# Substitutions in a nanobody modelled against the UPF0235 protein DVB33_08995

The nanobody covered a surface formed by two helices, a strand and nearby loops of the UPF0235 protein DVB33_08995 from a Verrucomicrobiota bacterium. All structures and binding outcomes described here were estimated computationally, and none was measured.

Target: MHDRKNHPSNDSSNGVTRPSLPPPAFITTQADGVTLAIKLQPRASKNEIGESLGCQLRVKVTAAPVDSAANEALLHLLAETLDHPRSKMELIRGHTARQKIVKIYGITAAAIAQRLVGE

Starting binder: QVQLVESGGGLVQAEGSLRLSCLVSGDSFGLYIPGWYRQAPGKQREFVARINIIGEIVYADSVRGRFTISKDNSKKTLYLQMGSLQPEDTAVYYCRLQNKKDYWGQGTQVTVSS

Predicted structure:
């Protein structure tokens, strides 16, 4: 990678654009937040965020996939991982399916990427 | 509240191997982005490797192909397998956990003799 760090020139305006990584494919920007495409892995040994795979984020939960408990475990885990209120999250698709869409209000795709991917 | 303890450092011959471990106590390990940094004498601390929450791994160019980062969330442990070590790898190696707060270990010395 030809990393042309911009710090030596200072020619730009005062804006520092870092990091300018494209959002992961499982995140879609909305006017008032984002949606996350989720692939649930149920009956796991513990609840945890897994790897991204294609356009979906794999999330492991201990509960069965058809249970509201699995949905709540998913939303709670996302809230903890992103340090964002559970009350700003809702499941908008896939209530009884392993493929789910979660809406998160009041957060940007960049903020989510920073929490999951880092610098 | 979160404590990081590195181990596995020491003296090793050039072309040798060493495995570092970082045991994490306290908060949930899986909510953080763990990584390794190092600081050679008289130099700034530099990035070595990290593995993010979604499993993507990044290496510094200077160690790519020689070092392997891994983690075990159930054991709350981060690892760095270092191979083909060179004198230039001599440094104090630090474990870092990154999220809303940064946590650093005290470091472990790695010395590579020629």
């Amino acid at each position: 990678m030809h990393d042309r760090k911009n710090h030596p020139s200072n020619d730009s305006s005062n804006g520092v654009t870092r990091p300018s990584l494209p959002p992961p494919a499982f995140i879609t920007t909305q006017a008032d937040g984002v949606t996350l495409a989720i692939k649930l892995q149920p009956r796991a040994s513990k609840n945890e965020i897994g790897e991204s795979l294609g356009c979906q984020l794999r999330v492991k939960v201990t509960a069965a996939p058809v249970d509201s408990a699995a949905n709540e475990a998913l939303l709670h885990l996302l809230a903890e991982t992103l340090d964002h209120p559970r009350s700003k999250m809702e499941l908008i698709r896939g209530h009884t399916a392993r493929q789910k869409i979660v809406k998160i209000y009041g957060i940007t795709a960049a903020a989510i990427a920073q929490r999951l991917v880092g610098e | 509240q979160v404590q990081l303890v590195e181990s596995g450092g020491g003296l090793v011959q050039a072309e040798g191997s060493l495995r570092l471990s970082c045991l994490v106590s306290g908060d949930s390990f899986g909510l953080y982005i763990p990584g390794w940094y190092r600081q050679a004498p008289g130099k700034q601390r530099e990035f070595v490797a990290r593995i993010n929450i979604i499993g993507e791994i990044v290496y510094a160019d200077s160690v790519r192909g020689r070092f392997t980062i891994s983690k075990d969330n159930s054991k709350k442990t981060l690892y760095l397998q270092m191979g083909s070590l060179q004198p230039e790898d001599t440094a104090v190696y630090y474990c870092r956990l990154q999220n809303k707060k940064d946590y650093w270990g005290q470091g472990t010395q790695v010395t590579v003799s020629s």

Numbering ran sequentially along each chain, without an antibody scheme. Binder CDR2 lay against hydrophobic target residues Phe26, Ile49, Leu57, Leu116 and Val117, with acidic Glu48, Glu80, Asp83 and Glu119 around them. Each step altered the template, the best design up to that point.

## Step 1: p.Ile33Ala

With p.Ile33Ala, the binder was predicted to grip the target less well. Ile33 in CDR1 had rested on target Val117, whereas alanine kept no steady contact, probably for lack of reach. The pose shifted, and new backbone-directed hydrogen bonds from CDR2 did not compensate.

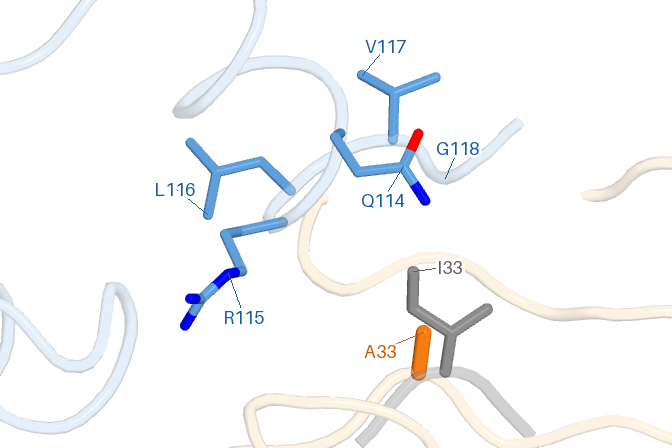
Binder p.Ile33Ala near target Leu116, Val117 and Gly118, with the old side chain gray, the new one orange and target residues blue. These views use one predicted model apiece and draw its polar contacts as dashes; the text follows the consensus of the predictions, so the two can differ.

## Step 2: p.Ile54Met + p.Gln98Arg

Applied to the template, p.Ile54Met + p.Gln98Arg was predicted to be detrimental to binding. Ile54 in CDR2 had nestled among target Phe26, Leu57, Leu116 and Val117, while Gln98 in CDR3 only grazed Gly118 and Glu119. The variant could not be placed reliably, leaving the responsible substitution unidentified.

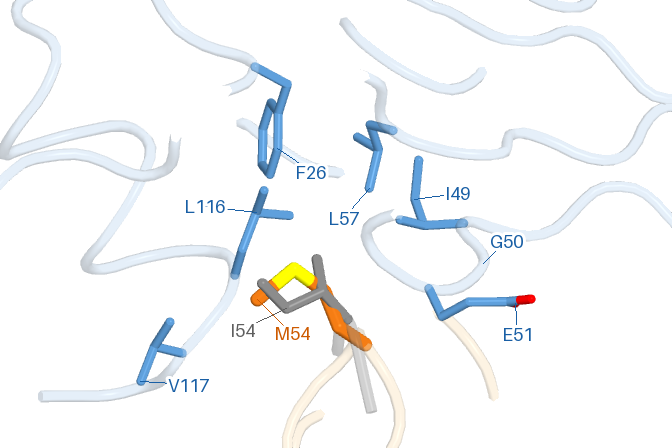
Binder p.Ile54Met near target Phe26, Leu57, Leu116 and Val117.

## Step 3: p.Ile53Leu

The binder bearing p.Ile53Leu performed like the template in the prediction. Leucine kept this CDR2 position's backbone hydrogen bond and packing with target Leu116 but lost Ile49, and binder Asn52 no longer leaned on Leu116. The preserved backbone pairing may have mattered more. Ile53 was retained.

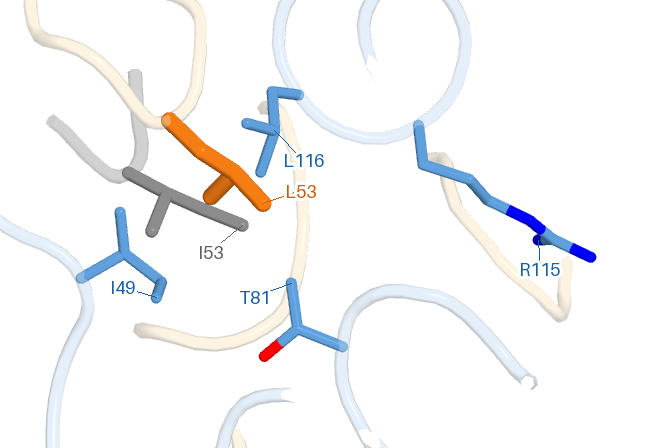
Binder p.Ile53Leu near target Ile49 and Leu116.

## Step 4: p.Leu31Phe + p.Asn99Leu

What p.Leu31Phe + p.Asn99Leu produced was much weaker predicted binding. Leu31 in CDR1 had lain against target Glu80 and Thr81, and Asn99 in CDR3 had hydrogen-bonded to Arg115. No dependable pose emerged. Added bulk at either position might have crowded the helices.

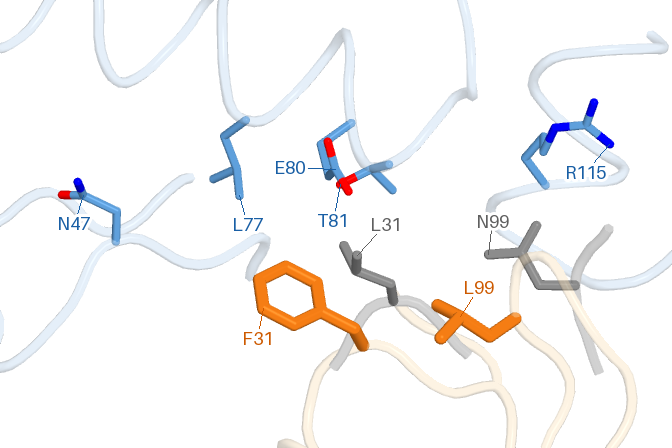
Binder p.Leu31Phe + p.Asn99Leu near target Glu80, Thr81 and Arg115.

## Step 5: p.Ile33Tyr + p.Glu56Gln

With p.Ile33Tyr + p.Glu56Gln, the modelled grip worsened. Tyr33 met target Gly118 instead of Val117, while CDR2 position 56 still only brushed Val117. In the shifted pose, binder Asn52 gained a hydrogen bond to Val117, but Arg50 lost its bond to Glu119. The ring may have fitted poorly.

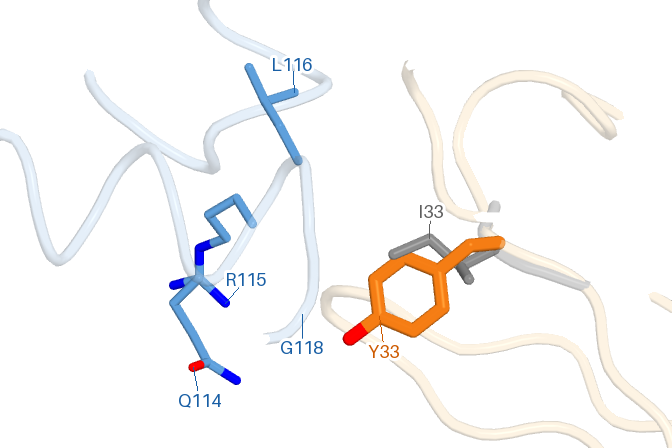
Binder p.Ile33Tyr near target Leu116 and Gly118, with the old binder laid onto the new pose.

## Step 6: p.Asn52Ile + p.Ile54Val

The pair p.Asn52Ile + p.Ile54Val was predicted to be highly detrimental. Asn52 had adjoined target Leu116 and Val117, and the variant had no credible placement. Isoleucine could have disturbed the CDR2 turn, or the shorter valine could have underfilled the hydrophobic patch.

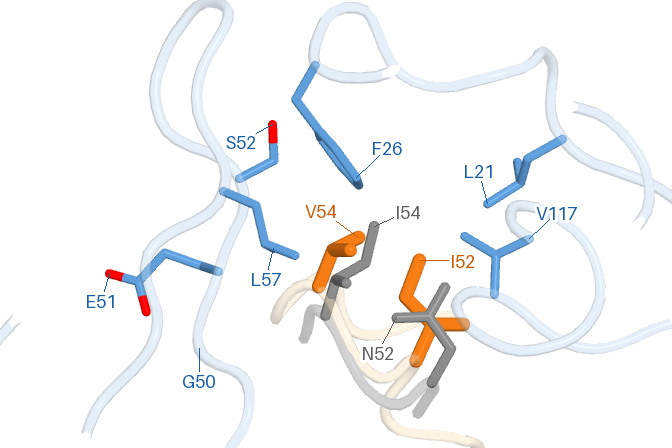
Binder p.Asn52Ile + p.Ile54Val near target Phe26, Leu57 and Val117.

## Step 7: p.Ile54Gln + p.Gln98Asn

The binder bearing p.Ile54Gln + p.Gln98Asn fell far below the template in the prediction. Its position on the target was unresolved. Since Gln98 had contributed little contact, a polar amide facing target Phe26 and Leu57 was the likelier cause.

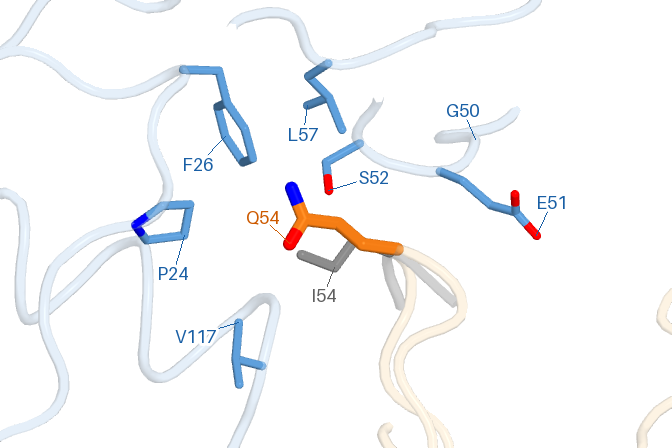
Binder p.Ile54Gln near target Phe26, Leu57 and Val117, with the variant laid onto the earlier pose.

## Step 8: p.Leu31Asn + p.Ile33Leu

The result of p.Leu31Asn + p.Ile33Leu was far weaker computed binding. Both CDR1 contacts, with target Glu80/Thr81 and with Val117, were altered together, and no trustworthy pose remained. Lost hydrophobicity at 31 or changed branching at 33 could have been responsible.

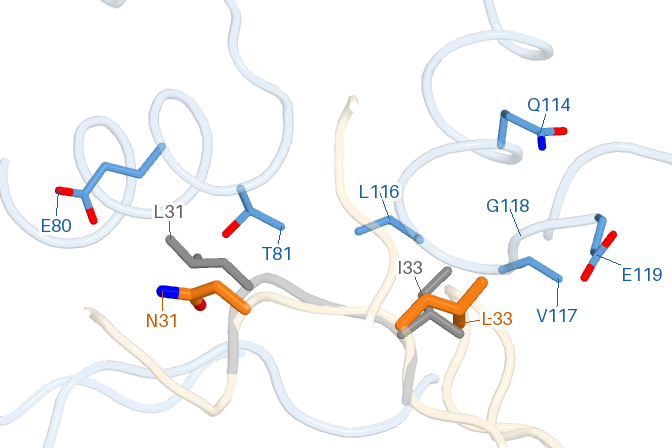
Binder p.Leu31Asn + p.Ile33Leu near target Glu80, Thr81 and Val117, with the variant laid onto the earlier pose.

## Step 9: p.Leu31Asn + p.Ile53Trp

With p.Leu31Asn + p.Ile53Trp, the binder was expected to hold the target much less well. It could not be positioned with confidence. Tryptophan was plausibly too large for the space by target Ile49 and Leu116, although Asn31 confounded that reading.

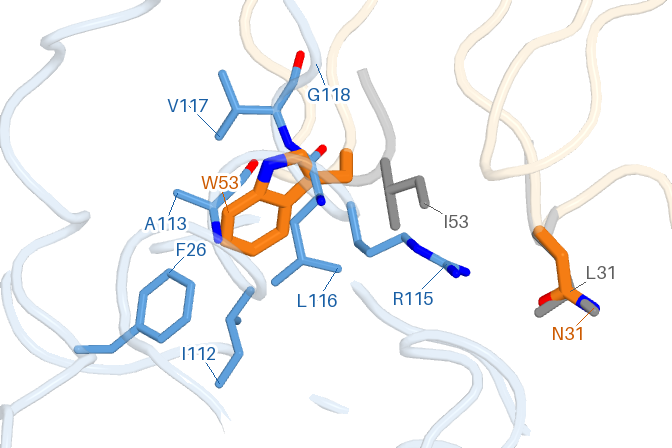
Binder p.Leu31Asn + p.Ile53Trp with target Phe26, Leu116 and Val117, the variant laid onto the earlier pose.

## Step 10: p.Asn52Lys + p.Ile53His

Applied together, p.Asn52Lys + p.Ile53His were predicted to harm binding severely. A charged chain and a polar ring replaced residues that had lain against target Leu116, and the pose became uncertain. Either may have suited this nonpolar surface badly.

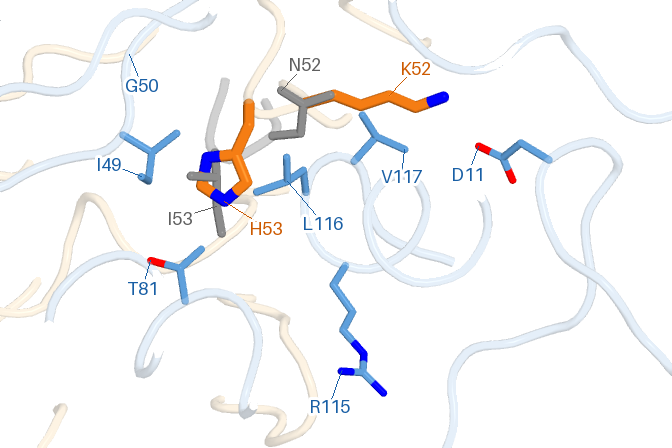
Binder p.Asn52Lys + p.Ile53His near target Ile49, Leu116 and Val117.

## Step 11: p.Leu31Ile + p.Glu56Gln

The binder bearing p.Leu31Ile + p.Glu56Gln outperformed the template in the prediction and replaced it. Ile31 still contacted target Glu80 and Thr81, and Gln56 remained peripheral. Binder Lys100 in CDR3 exchanged its Asp83 salt bridge for a hydrogen bond to the Glu80 backbone. The contacts did not explain the gain, though removing a negative charge near an acidic surface may have helped.

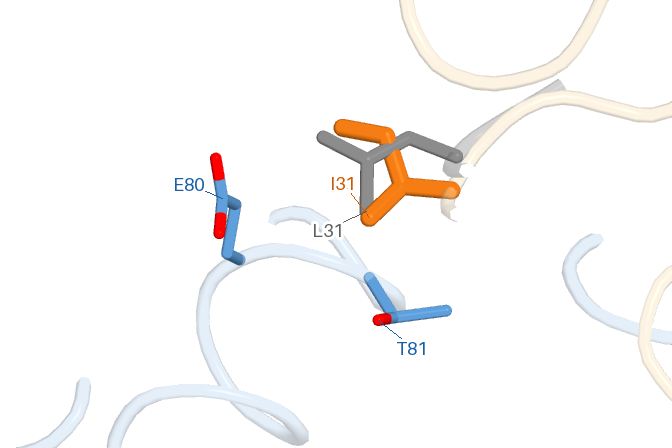
Binder p.Leu31Ile near target Glu80 and Thr81.

## Step 12: p.Gly55Lys

What p.Gly55Lys produced was tighter predicted binding, and it was carried forward. Gly55 in CDR2 had scarcely reached target Glu51. Lysine lay along Gly50 and Glu51, formed a salt bridge with Glu48 and hydrogen-bonded to the Ile49 backbone, apparently complementing the acidic strand. Binder Lys100 returned to Asp83.

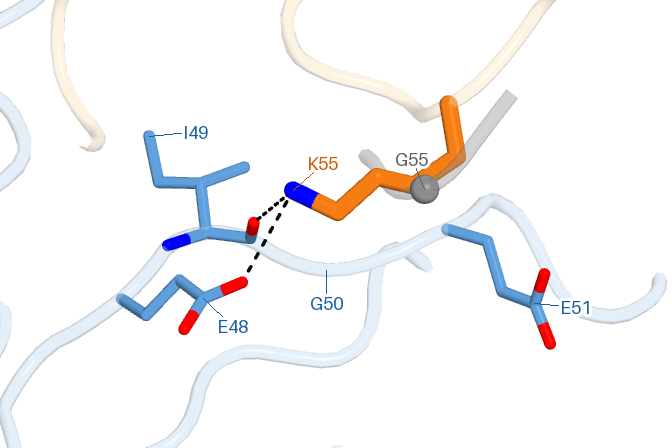
Binder p.Gly55Lys near target Glu48, Ile49, Gly50 and Glu51.

## Step 13: p.Ile33Ser + p.Ile53Tyr

With p.Ile33Ser + p.Ile53Tyr, the predicted grip was far poorer. In this template, Ile33 only skimmed the target's last helix, while Ile53 sat among Ile49, Thr81 and Leu116. No reliable pose was found, again consistent with a ring fitting poorly at 53, although serine may have contributed.

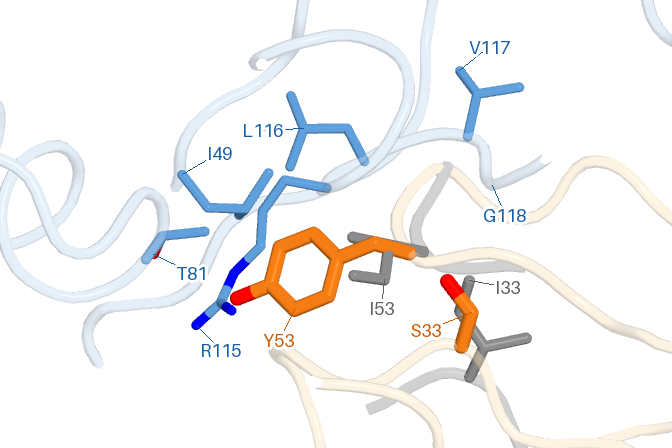
Binder p.Ile33Ser + p.Ile53Tyr near target Ile49, Thr81, Leu116 and Val117.

## Step 14: p.Arg50Ser

The substitution p.Arg50Ser was predicted to be neutral for binding and was not kept. Arg50 in CDR2 had touched target Glu119 and hydrogen-bonded to its backbone, whereas serine merely grazed Arg18. Binder Asn99 gained contact with Arg115, and Lys55 lost Gly50. The Glu119 contact thus appeared dispensable.

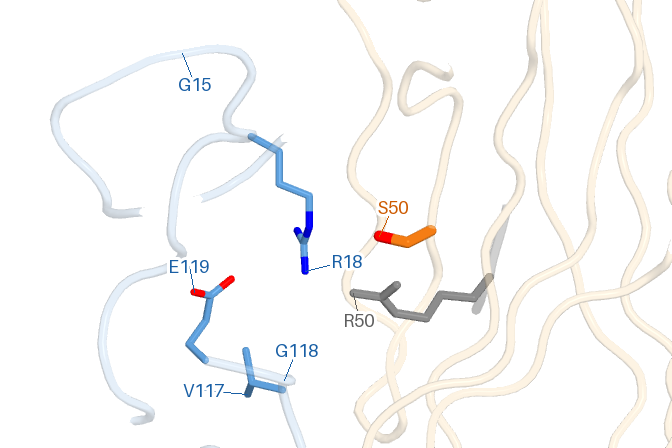
Binder p.Arg50Ser near target Arg18 and Glu119.

## Step 15: p.Ile54Arg

The binder bearing p.Ile54Arg greatly underperformed the template in the prediction. Isoleucine had contacted target Phe26, Leu116 and Val117, and arginine left no convincing pose. This single substitution suggested that the hydrophobic patch could not accommodate a long, charged side chain.

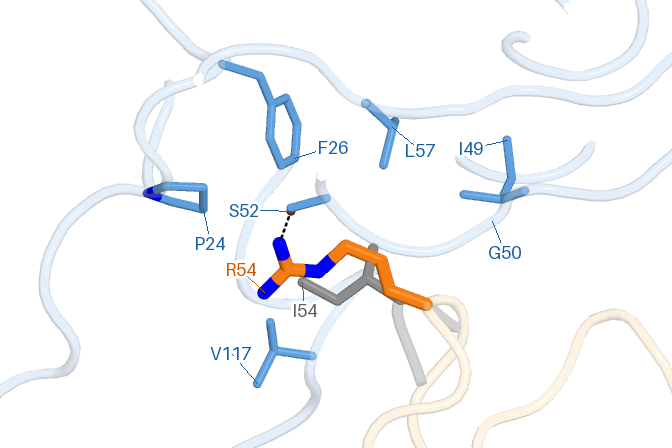
Binder p.Ile54Arg near target Phe26, Leu57 and Val117.

## Step 16: p.Ile54Leu + p.Asn99Gly

The pair p.Ile54Leu + p.Asn99Gly produced tighter modelled binding and entered the template. Leu54 kept target Phe26 and Leu116 but not Val117. Gly99 gave up asparagine's hydrogen bond to the Thr81 backbone, and binder Lys100 moved its salt bridge from Asp83 to Glu80. Glycine may have let CDR3 settle differently, but neither substitution could be credited alone.

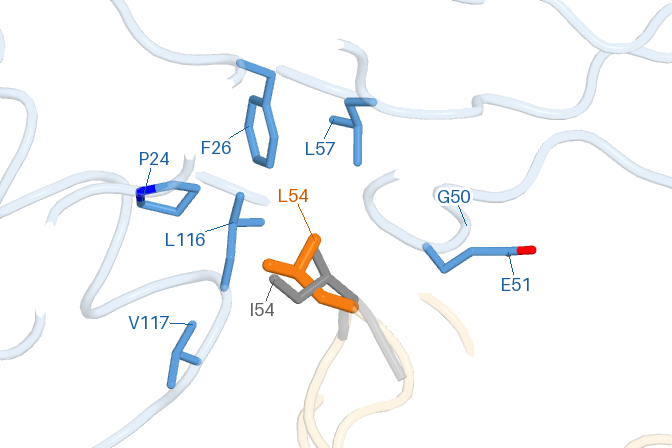
Binder p.Ile54Leu near target Phe26, Leu116 and Val117.

## Step 17: p.Lys55Arg + p.Lys100Pro

With p.Lys55Arg + p.Lys100Pro, the predicted grip was about the same, so both lysines stayed. Arg55 preserved the bonds to target Glu48 and Ile49 but lost the packing along Gly50 and Glu51 and approached the like-charged Lys60. Pro100 still touched Asp83 without bridging to Glu80, and binder Ile53 lost Thr81. The Glu80 salt bridge seemed inessential.

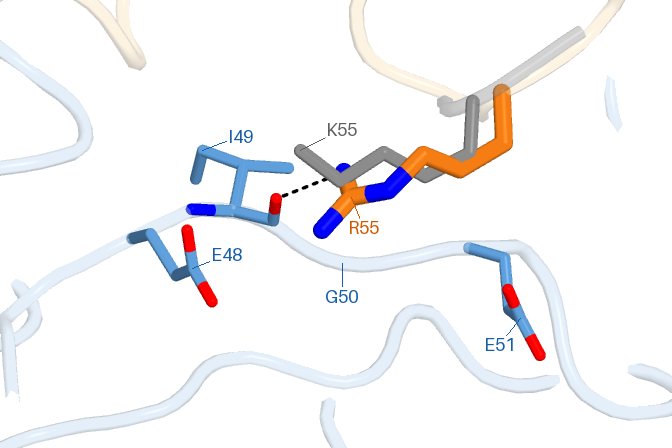
Binder p.Lys55Arg near target Glu48, Ile49, Gly50 and Glu51.

## Step 18: p.Ile31Asn + p.Ile33Pro

Applied to the template, p.Ile31Asn + p.Ile33Pro was predicted to be strongly detrimental. In a shifted pose, Asn31 left target Thr81 and only brushed Asn47 and Glu48, while Pro33 lost Val117. Binder Asn52 gained a hydrogen bond to the Val117 backbone, which apparently could not replace the CDR1 packing.

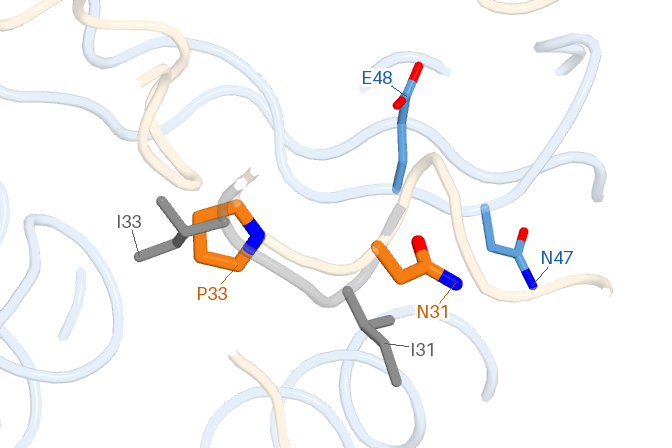
Binder p.Ile31Asn + p.Ile33Pro with target Asn47 and Glu48, the old binder laid onto the new pose.

## Step 19: p.Arg50Lys + p.Gln98Trp

The binder bearing p.Arg50Lys + p.Gln98Trp surpassed the template in the prediction and was adopted. The pose shifted, and Lys50 kept arginine's hydrogen bond to the target Val117 backbone while releasing Glu119. Where Gln98 had grazed Gly118, tryptophan lay against Gln114 and Gly118. Its broad ring plausibly added useful surface, though it was never tested alone.

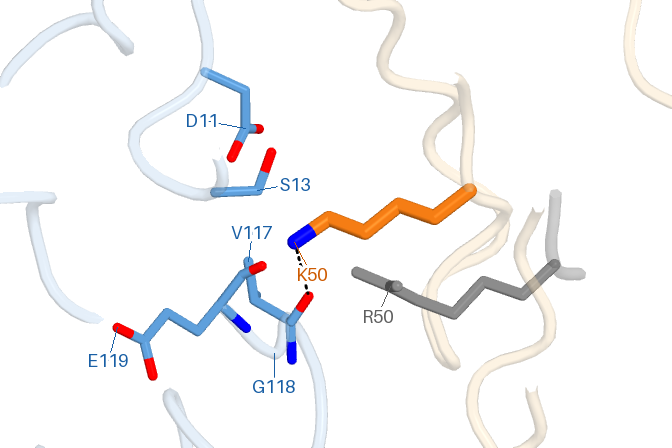
Binder p.Arg50Lys near target Val117, Gly118 and Glu119.

## The final design

The best design overall carried p.Leu31Ile + p.Arg50Lys + p.Ile54Leu + p.Gly55Lys + p.Glu56Gln + p.Gln98Trp + p.Asn99Gly. It was predicted to bind far better than the starting nanobody, with a confidently modelled interface.

Final binder: QVQLVESGGGLVQAEGSLRLSCLVSGDSFGIYIPGWYRQAPGKQREFVAKINILKQIVYADSVRGRFTISKDNSKKTLYLQMGSLQPEDTAVYYCRLWGKKDYWGQGTQVTVSS

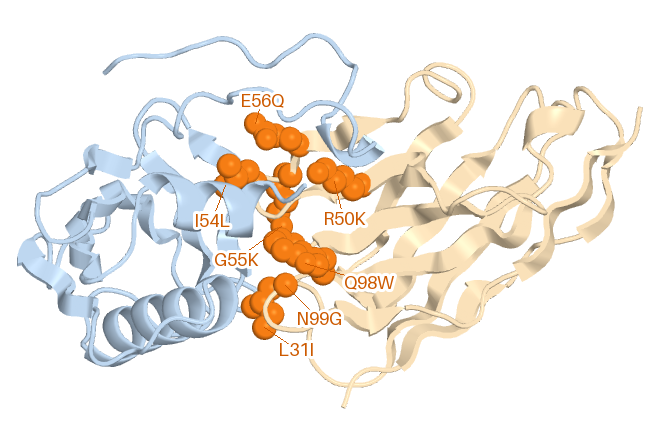
The final complex, with the target pale blue, the binder pale orange and side chains differing from the start as orange spheres.

## What the predictions favored

The predictions favored an interface centred on CDR2, with isoleucine or leucine at binder positions 53 and 54. The former paired its backbone with target Leu116, and the latter met Phe26. Lysine at 55, facing target Glu48 and the Ile49 backbone, gave the only gain traced to a single substitution, and arginine preserved those bonds.

Around this core, the predictions favored binder Ile31 against target Thr81, and Ile33 and Asn52 against Val117. Trp98, Gly99 and Gln56 belonged to improved designs, but only alongside other substitutions. Positions 50 and 100 appeared more permissive.

Choices to avoid were arginine at 54 and alanine at 33, each predicted to weaken binding alone. Rings at 53, asparagine or phenylalanine at 31, methionine, valine or glutamine at 54, and the other replacements tried at 33 and 52 were also disfavored, on the less certain evidence of paired substitutions.